# A helical minibinder against a Complex 1 LYR protein

A surface that mixes arginine and lysine with leucine, valine and tyrosine poses a double problem: a binder has to cover the nonpolar patches while leaving the charged groups either paired or in water. That was the problem at this helical site on a Complex 1 LYR protein domain-containing protein from Opisthokonta. All structures and binding outcomes here were computed by a prediction model, not measured.

Target sequence: MAGNKSQVLSLYRQFLRNASKFEDYNFRNYFLRKSRDEFKKHKDVSDPAEIANFIKSARQDLLVLKRQAEISQMYHFDKLVVEKLDRHHRT

Starting binder, 92 residues: MSEEERLRREAEREYRKIMKPAKRDQKMLAEDVREAREKGDKELEELYKEDLRIFKRLGMPVLKELARIAGIEEEVAEELREFEREIDEVLQ

Modelled complex:
Amino acid sequence: MAGNKSQVLSLYRQFLRNASKFEDYNFRNYFLRKSRDEFKKHKDVSDPAEIANFIKSARQDLLVLKRQAEISQMYHFDKLVVEKLDRHHRT
Amino acid sequence: MSEEERLRREAEREYRKIMKPAKRDQKMLAEDVREAREKGDKELEELYKEDLRIFKRLGMPVLKELARIAGIEEEVAEELREFEREIDEVLQ
Repeated sequence: MAGNKSQVLSLYRQFLRNASKFEDYNFRNYFLRKSRDEFKKHKDVSDPAEIANFIKSARQDLLVLKRQAEISQMYHFDKLVVEKLDRHHRT
Repeated sequence: MSEEERLRREAEREYRKIMKPAKRDQKMLAEDVREAREKGDKELEELYKEDLRIFKRLGMPVLKELARIAGIEEEVAEELREFEREIDEVLQ
């Protein structure tokens, strides 16, 4: 089994990669900031029970994030002012 | 106010809205990279650099596009160049 630190880093990397799949800039950045904050809170925690709870919760959050990212890509949303202005400008 | 002028003002407001927290995010990530580097923690350093690379790849084009559409490219050119340079220096 990989050590607890290695598991935490792996989860953070997975959050980064899945959150980056969102097309909506504000939503994407919200998740990136939240993931970053949660990772920093737990990266140096040594209490095995606290780490185990974080890993369990993070894995559940990751599954939800993956599903939301898949749904976002299927529906193709334009959430940025730039995209709307660019589309309007072309017409 | 014309629709085009309204949309340009919206683009400027969005640029201002996201630039301030973006600078804060970059400073925090840069510090994180430096701290991991000082500790000799190569795995953590590379993870923070990966985060910063994603931050640059997804954020810089949005800021540049908003500035272009808002018509403030010249006004914020130095700000954007400095911001990108600061990111690139950390990634080296």

The binder met the target with its first two helices and the loop between them. Binder residues D25, D32, D41, E50 and D51 formed salt bridges with basic target residues, while binder L47, I54 and L58 laid a nonpolar stripe along the site. Each trial made one substitution in the incumbent, the best design up to that point, and was compared with it.

## The loop and the ends of helix 2

Trial 1 made D41->N in the binder's loop, where the aspartate had formed a salt bridge with target K5. Predicted binding was reduced, and D41 stayed. The model could not place the variant reliably, so there were no new contacts to read. Asparagine has nearly the shape of aspartate without its charge, which suggests that the charge pairing mattered.

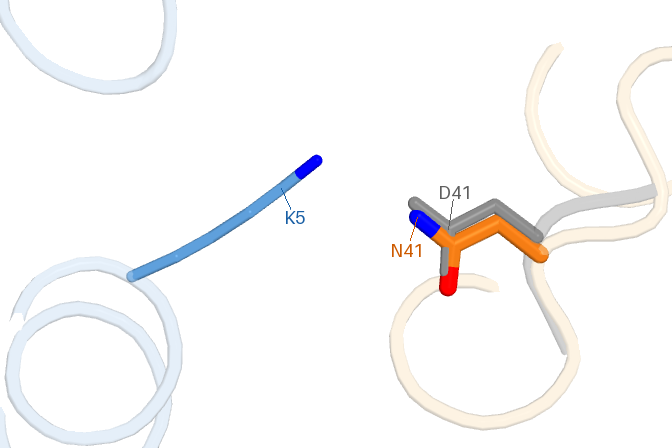
D41->N beside target K5, with the old side chain in gray, the new one in orange and the target's residues in blue. Only one of the repeated predictions is pictured each time, with dashes for its possible hydrogen bonds; the discussion ignores those that don't recur across predictions.

Trial 2 introduced E65->K toward the far end of helix 2, where the glutamate had no consistent partner on the target. This variant came out ahead in the prediction and became the incumbent. K65 lay against target V82 and formed a salt bridge with target D86. Although the site was mostly basic, this corner offered an acid beside a nonpolar residue, probably a good match for lysine's charged tip and hydrocarbon stem.

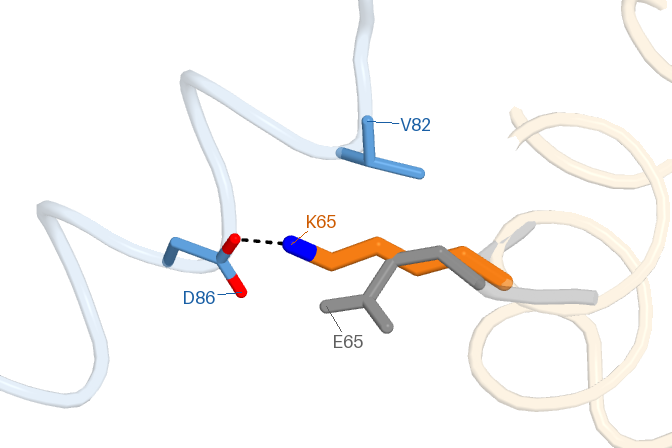
E65->K with target V82 and D86.

In trial 3, E43->F replaced a glutamate near the start of helix 2 that rested against target L9. The modelled interaction got much weaker, and E43 was retained. No dependable binding arrangement emerged. A neighbouring leucine does not guarantee room for a ring, and removing an acid near the target's basic residues may have added to the cost.

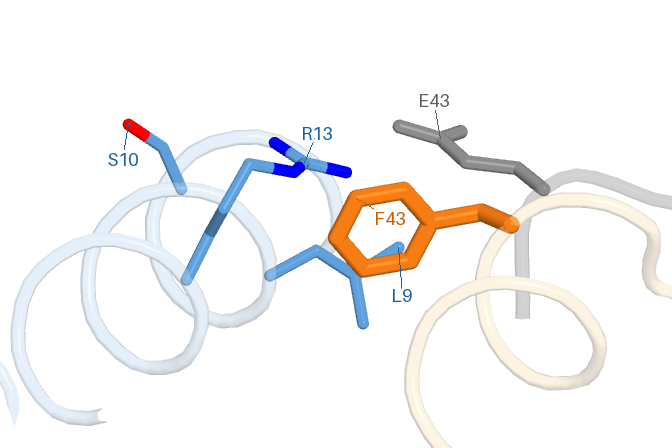
E43->F, with the variant laid onto the earlier design's pose, near target L9, S10 and R13.

## The helix 2 face at target L9, Y12 and R13

Trial 4 tested L47->F, at a binder leucine nestled against target L9, Y12 and R13. By the model, the variant was far less likely to bind, so it was dropped. Its position on the target was uncertain. Phenylalanine preserves the hydrophobic character, so its larger, flatter shape was the likelier difficulty.

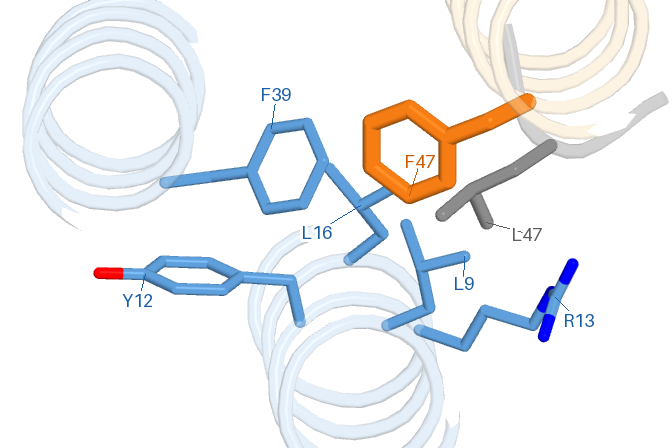
L47->F among target L9, Y12, R13, L16 and F39.

Trial 5 changed the same leucine, with the same neighbours, by L47->R. This design fell far behind the incumbent in the prediction, and again the model found no convincing placement. Arginine would have brought a longer chain and a positive charge into a largely nonpolar spot beside target R13, and either could have been disruptive.

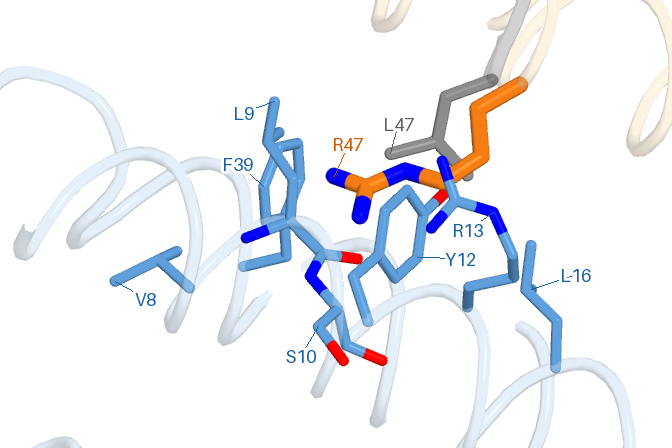
L47->R, superimposed on the earlier design's pose, with target V8, L9, S10, Y12, R13, L16 and F39.

With L47->W, trial 6 offered an indole ring to the patch the leucine had covered. Predicted binding was sharply reduced, and L47 remained. There was no trustworthy complex to inspect. All three replacements were larger than leucine, so limited room was the simplest inference that fitted aromatic and charged side chains alike.

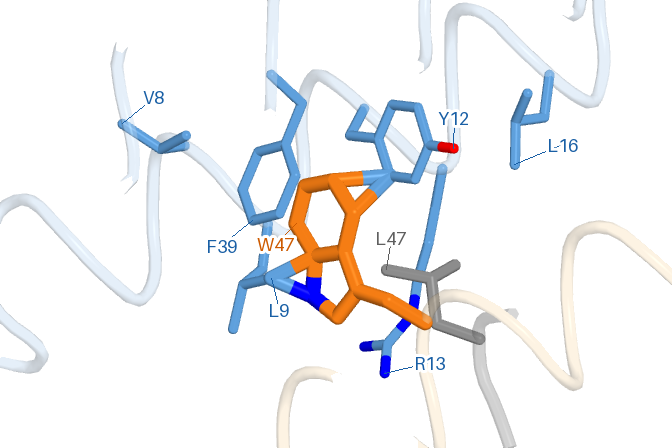
L47->W surrounded by target V8, L9, Y12, R13, L16 and F39.

## Contacts with the target's aromatic residues

Trial 7 made G59->A in helix 2, where the glycine only grazed target Y25. The variant was predicted to bind more weakly and was set aside. A59 made similarly faint contact with the tyrosine, and binder D51 settled against target R36. Alanine usually favors a helix more than glycine does, and these contacts did not explain the loss.

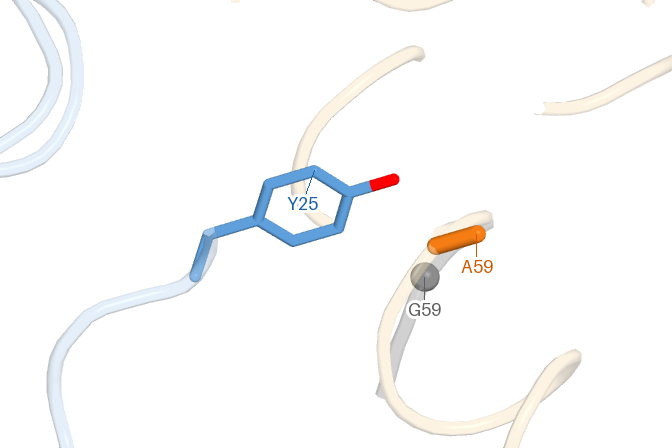
G59->A next to target Y25.

Trial 8, Y48->E, exchanged a binder tyrosine that lay against target Y12 and F39. The modelled interaction got weaker, so Y48 was kept. E48 hardly reached target Y12. Binder D51 lost its hydrogen bond to that tyrosine, and binder I54 and I69 lost contact with target L32 and L85, respectively. A new salt bridge from binder E35 to target K43 and closer contact between binder D51 and target R36 did not compensate. The ring probably supplied packing surface that glutamate could not.

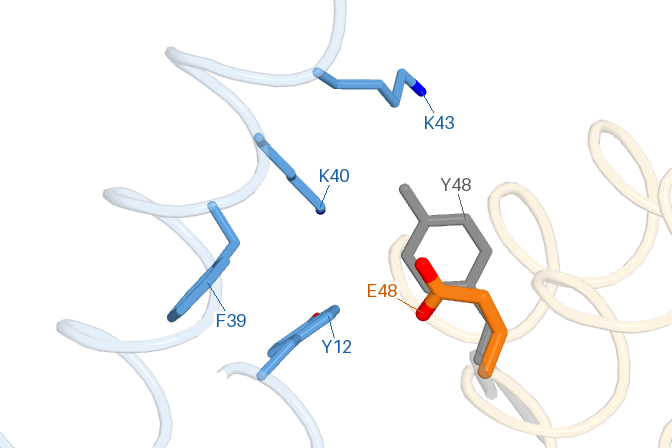
Y48->E with target Y12, F39, K40 and K43.

## Helix 1 and the surroundings of target R36

Trial 9 placed L29->Y in helix 1, where the leucine leaned on target R36. The design was much less likely to bind, by the model, and was discarded. It had no well-defined binding mode. Leucine can lie along the hydrocarbon part of an arginine, whereas tyrosine may have crowded this one, which also paired with binder D51.

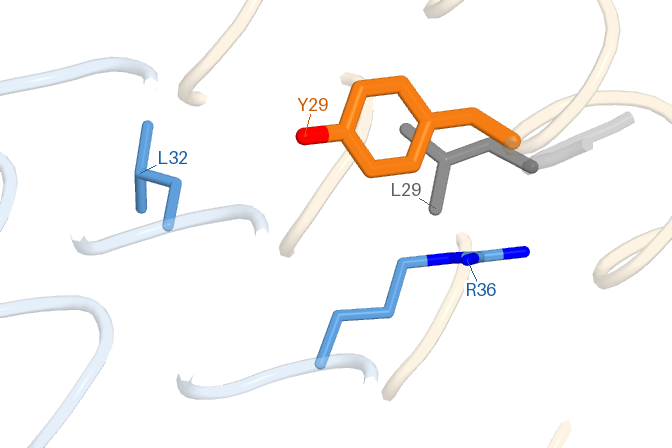
L29->Y near target L32 and R36.

Trial 10 made E3->T near the binder's N terminus, where the glutamate just brushed target H88. Predicted binding was improved, and the new incumbent carried T3 along with K65. The threonine had no persistent target contact, and binder I54 lost its contact with target L32. Nothing at the interface accounted for the gain, though an effect on the start of the helix was possible.

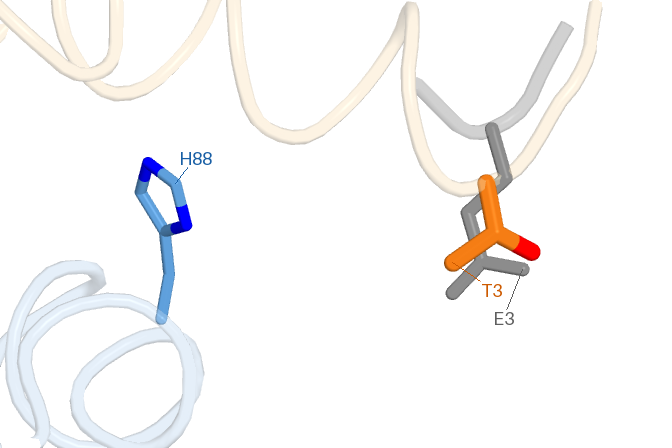
E3->T and target H88.

In trial 11, D51->H altered a helix 2 aspartate that hydrogen-bonded to target Y12, touched target L16 and R36, and formed a salt bridge with that arginine. Predicted binding was essentially unchanged, so D51 stayed. Histidine lacked the salt bridge but kept the other contacts and also reached target L32. Binder M28 gained contact with target R36, and binder I54 with target S20 and L32, while binder E50 lost its packing against target R13. The added packing may have offset the missing charge pair.

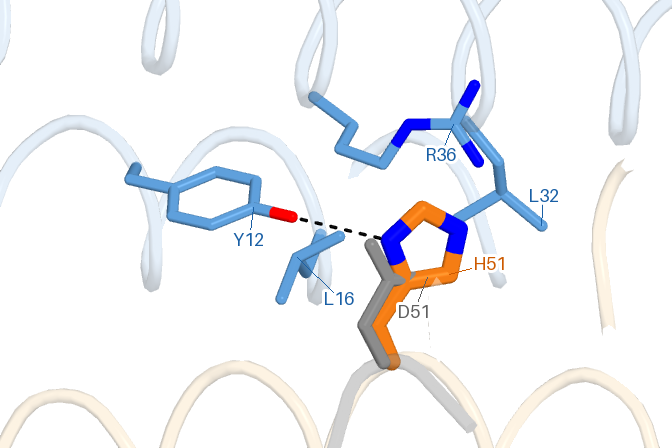
D51->H among target Y12, L16, L32 and R36.

Trial 12 applied L29->Y to the incumbent that now contained T3, with the leucine still against target R36. It came out far behind in the prediction and was not kept. As before, the model could not settle on a complex, consistent with a local problem of fit that a distant substitution did not relieve.

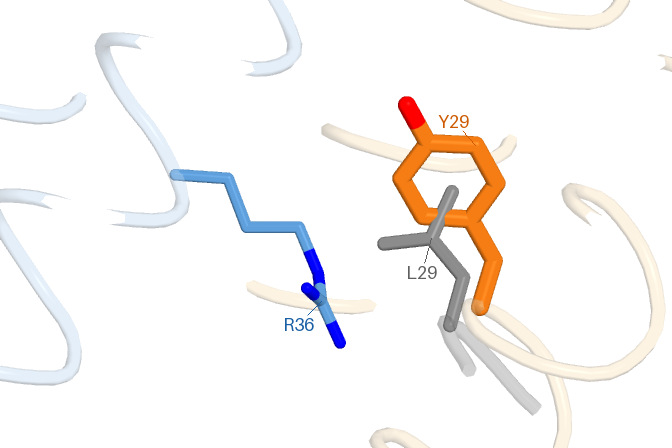
L29->Y beside target R36.

## The loop end of helix 2

Trial 13 introduced L44->W at a binder leucine that, in this incumbent, made only glancing contact with target L9. The variant was predicted to bind more tightly and took over as incumbent, with T3 and K65 carried along. W44 spread across target V8, L9, Y12 and K43. Binder E43 gained a salt bridge with target K5, binder Y48 traded target Y12 for K43, and binder I54 regained target L32. Binder D51 lost its hydrogen bond to target Y12. The broad indole probably filled space that leucine had left unused, in contrast to position 47, where leucine was already closely engaged.

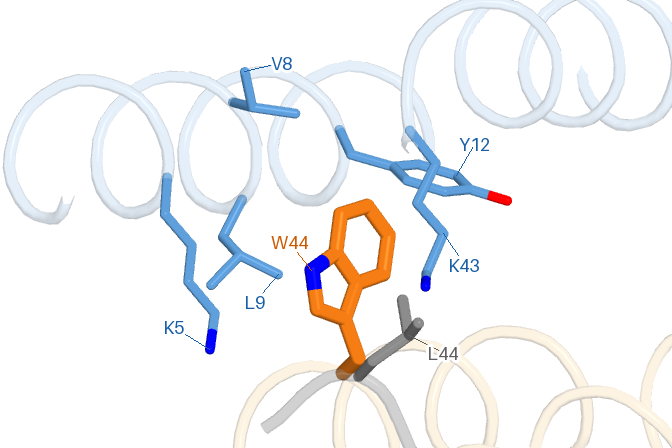
L44->W with target K5, V8, L9, Y12 and K43.

## Near the target's C-terminal segment

Trial 14 made I69->M, changing a helix 2 isoleucine that sat against target V82. The prediction put it about level with the incumbent, which stayed. M69 found no lasting contact, and binder K65 also came away from target V82. Meanwhile, binder E14 gained a hydrogen bond to target N26, and binder F55 met target Y25. Either these shifts balanced, or the packing at this edge contributed little.

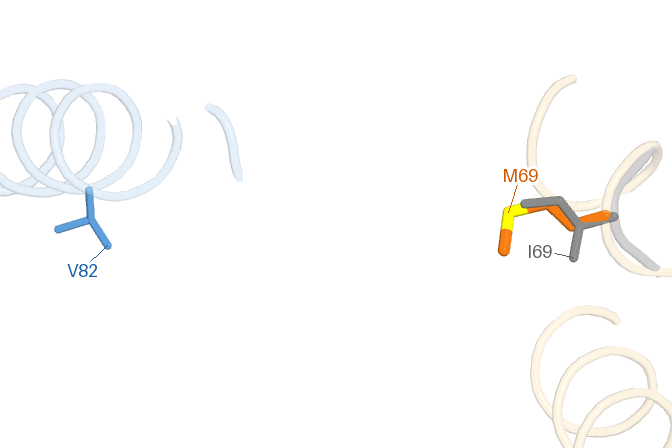
I69->M beside target V82.

Trial 15, E10->D, shortened a helix 1 acid that had no regular target contact. The modelled interaction was about as strong as before, and E10 was retained. Aspartate likewise found no partner, although binder E14 again bonded to target N26 and binder F55 again met target Y25. Keeping the same charge at an unengaged position plausibly changed little.

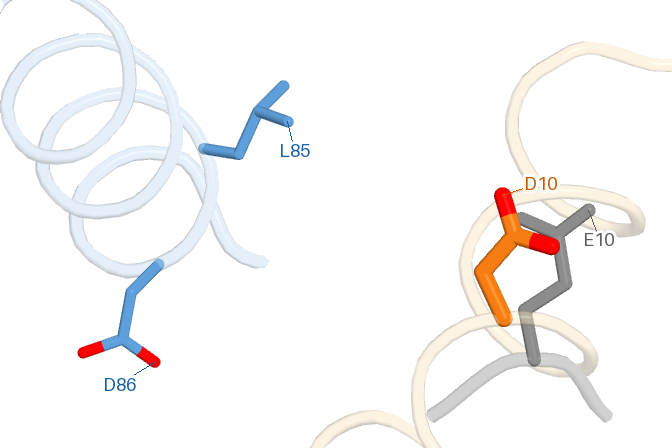
E10->D with target L85 and D86.

## The nonpolar stripe and the patch around target Y25

Trial 16 tested L47->F with W44 now present, the leucine at this stage touching target L9 and Y12. The variant was predicted to bind far more weakly, and leucine stayed. This time the contacts could be read: F47 reached target L9, Y12, R13 and L16, while binder I54 lost target L32 and binder I69 lost target V82. The ring may have propped the two proteins apart elsewhere, so touching more neighbours locally did not amount to a better fit.

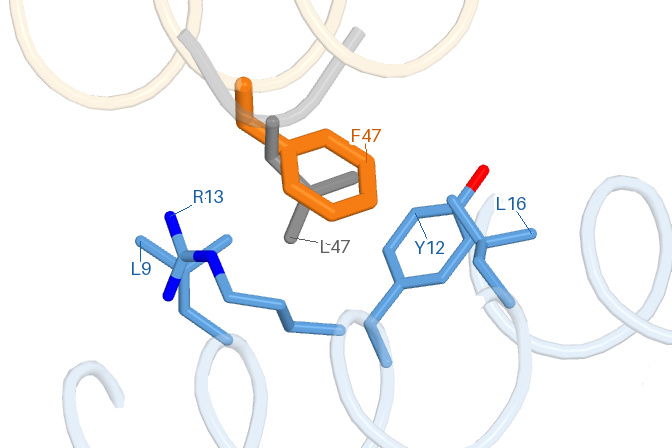
L47->F with target L9, Y12, R13 and L16.

In trial 17, I18->F replaced a helix 1 isoleucine lying against target Y25. The model rated it about as likely to bind as the incumbent, and it was not adopted. F18 kept that contact and added target N29. Binder L7 met target V81, and binder E14 and D51 gained hydrogen bonds to target Y25 and Y12, respectively, while binder K65 lost target V82. There seemed to be room for a ring here, but no net benefit.

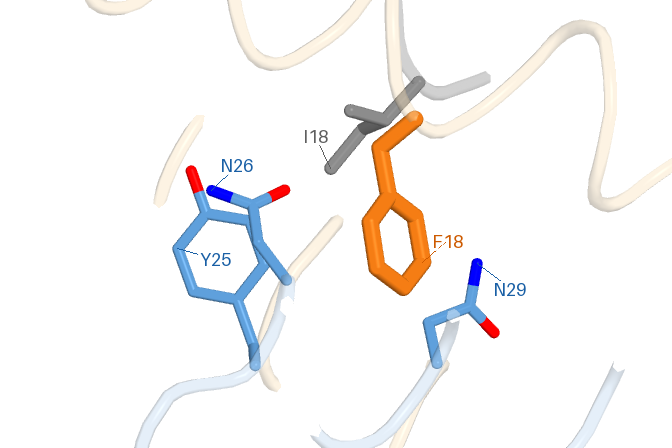
I18->F near target Y25, N26 and N29.

Trial 18 made F55->Q in helix 2, where the ring only skimmed target Y25. Predicted binding hardly moved, leaving the incumbent in place. Q55 made marginal contact with target R36 instead. Neither side chain engaged the target much, which probably explains why so large a change in chemistry was tolerated.

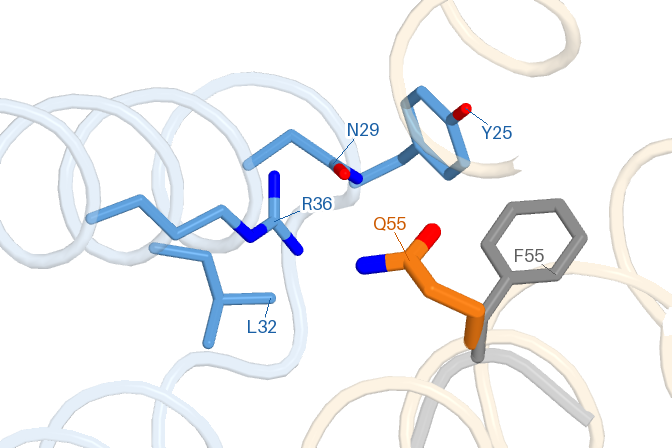
F55->Q with target Y25, N29, L32 and R36.

Trial 19, L58->M, changed a binder leucine that touched target S20 and R28 and had a backbone hydrogen bond to that arginine. The two designs were roughly tied in the prediction, and L58 stayed. Methionine kept both interactions with target R28 but lost target S20. Binder D51 regained its hydrogen bond to target Y12, and binder K65 lay against target D86. Another flexible nonpolar side chain apparently served about as well.

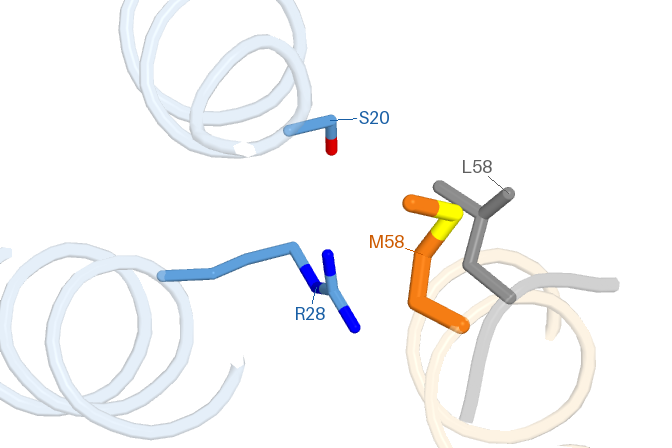
L58->M beside target S20 and R28.

## The interface as a whole

The best design overall was the incumbent from trial 13, which combined E3->T, L44->W and E65->K and came out far ahead of the starting binder in the prediction.

Final sequence: MSTEERLRREAEREYRKIMKPAKRDQKMLAEDVREAREKGDKEWEELYKEDLRIFKRLGMPVLKKLARIAGIEEEVAEELREFEREIDEVLQ

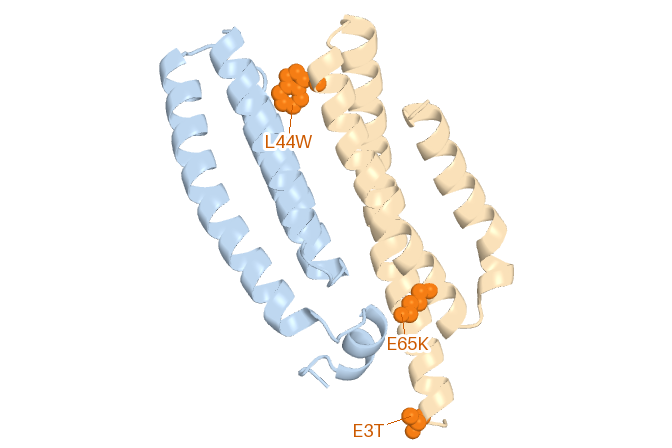
The whole final complex, with the target in pale blue, the binder in pale orange and the side chains that differ from the start as orange spheres.

The predictions favored a closely fitted nonpolar face on binder helix 2: tryptophan at 44 across target V8, L9, Y12 and K43, leucine at 47, and tyrosine over glutamate at 48. Binder I54, L58 and V62 extended that face, with methionine tolerated at 58. On helix 1, leucine suited position 29 beside target R36, and either isoleucine or phenylalanine served at 18 against target Y25.

Around this core, the predictions favored charges matched to their local partners. That meant acids at binder 41 and 43 near target K5, and lysine at binder 65 near target V82 and D86, although its salt bridge did not persist in the final model. Binder D25, D32 and E50 also paired with target bases but were never varied, while D51 could give way to histidine. Threonine at binder 3 and glycine at 59 were preferred for reasons the contacts did not reveal.

The substitutions to avoid, by the model, were larger side chains at binder 47, tyrosine at 29, phenylalanine at 43, asparagine at 41, glutamate at 48 and alanine at 59. Added bulk was favored at 44, where the old side chain had scarcely reached the target, and strongly disfavored at 29 and 47, where leucine already made close contact.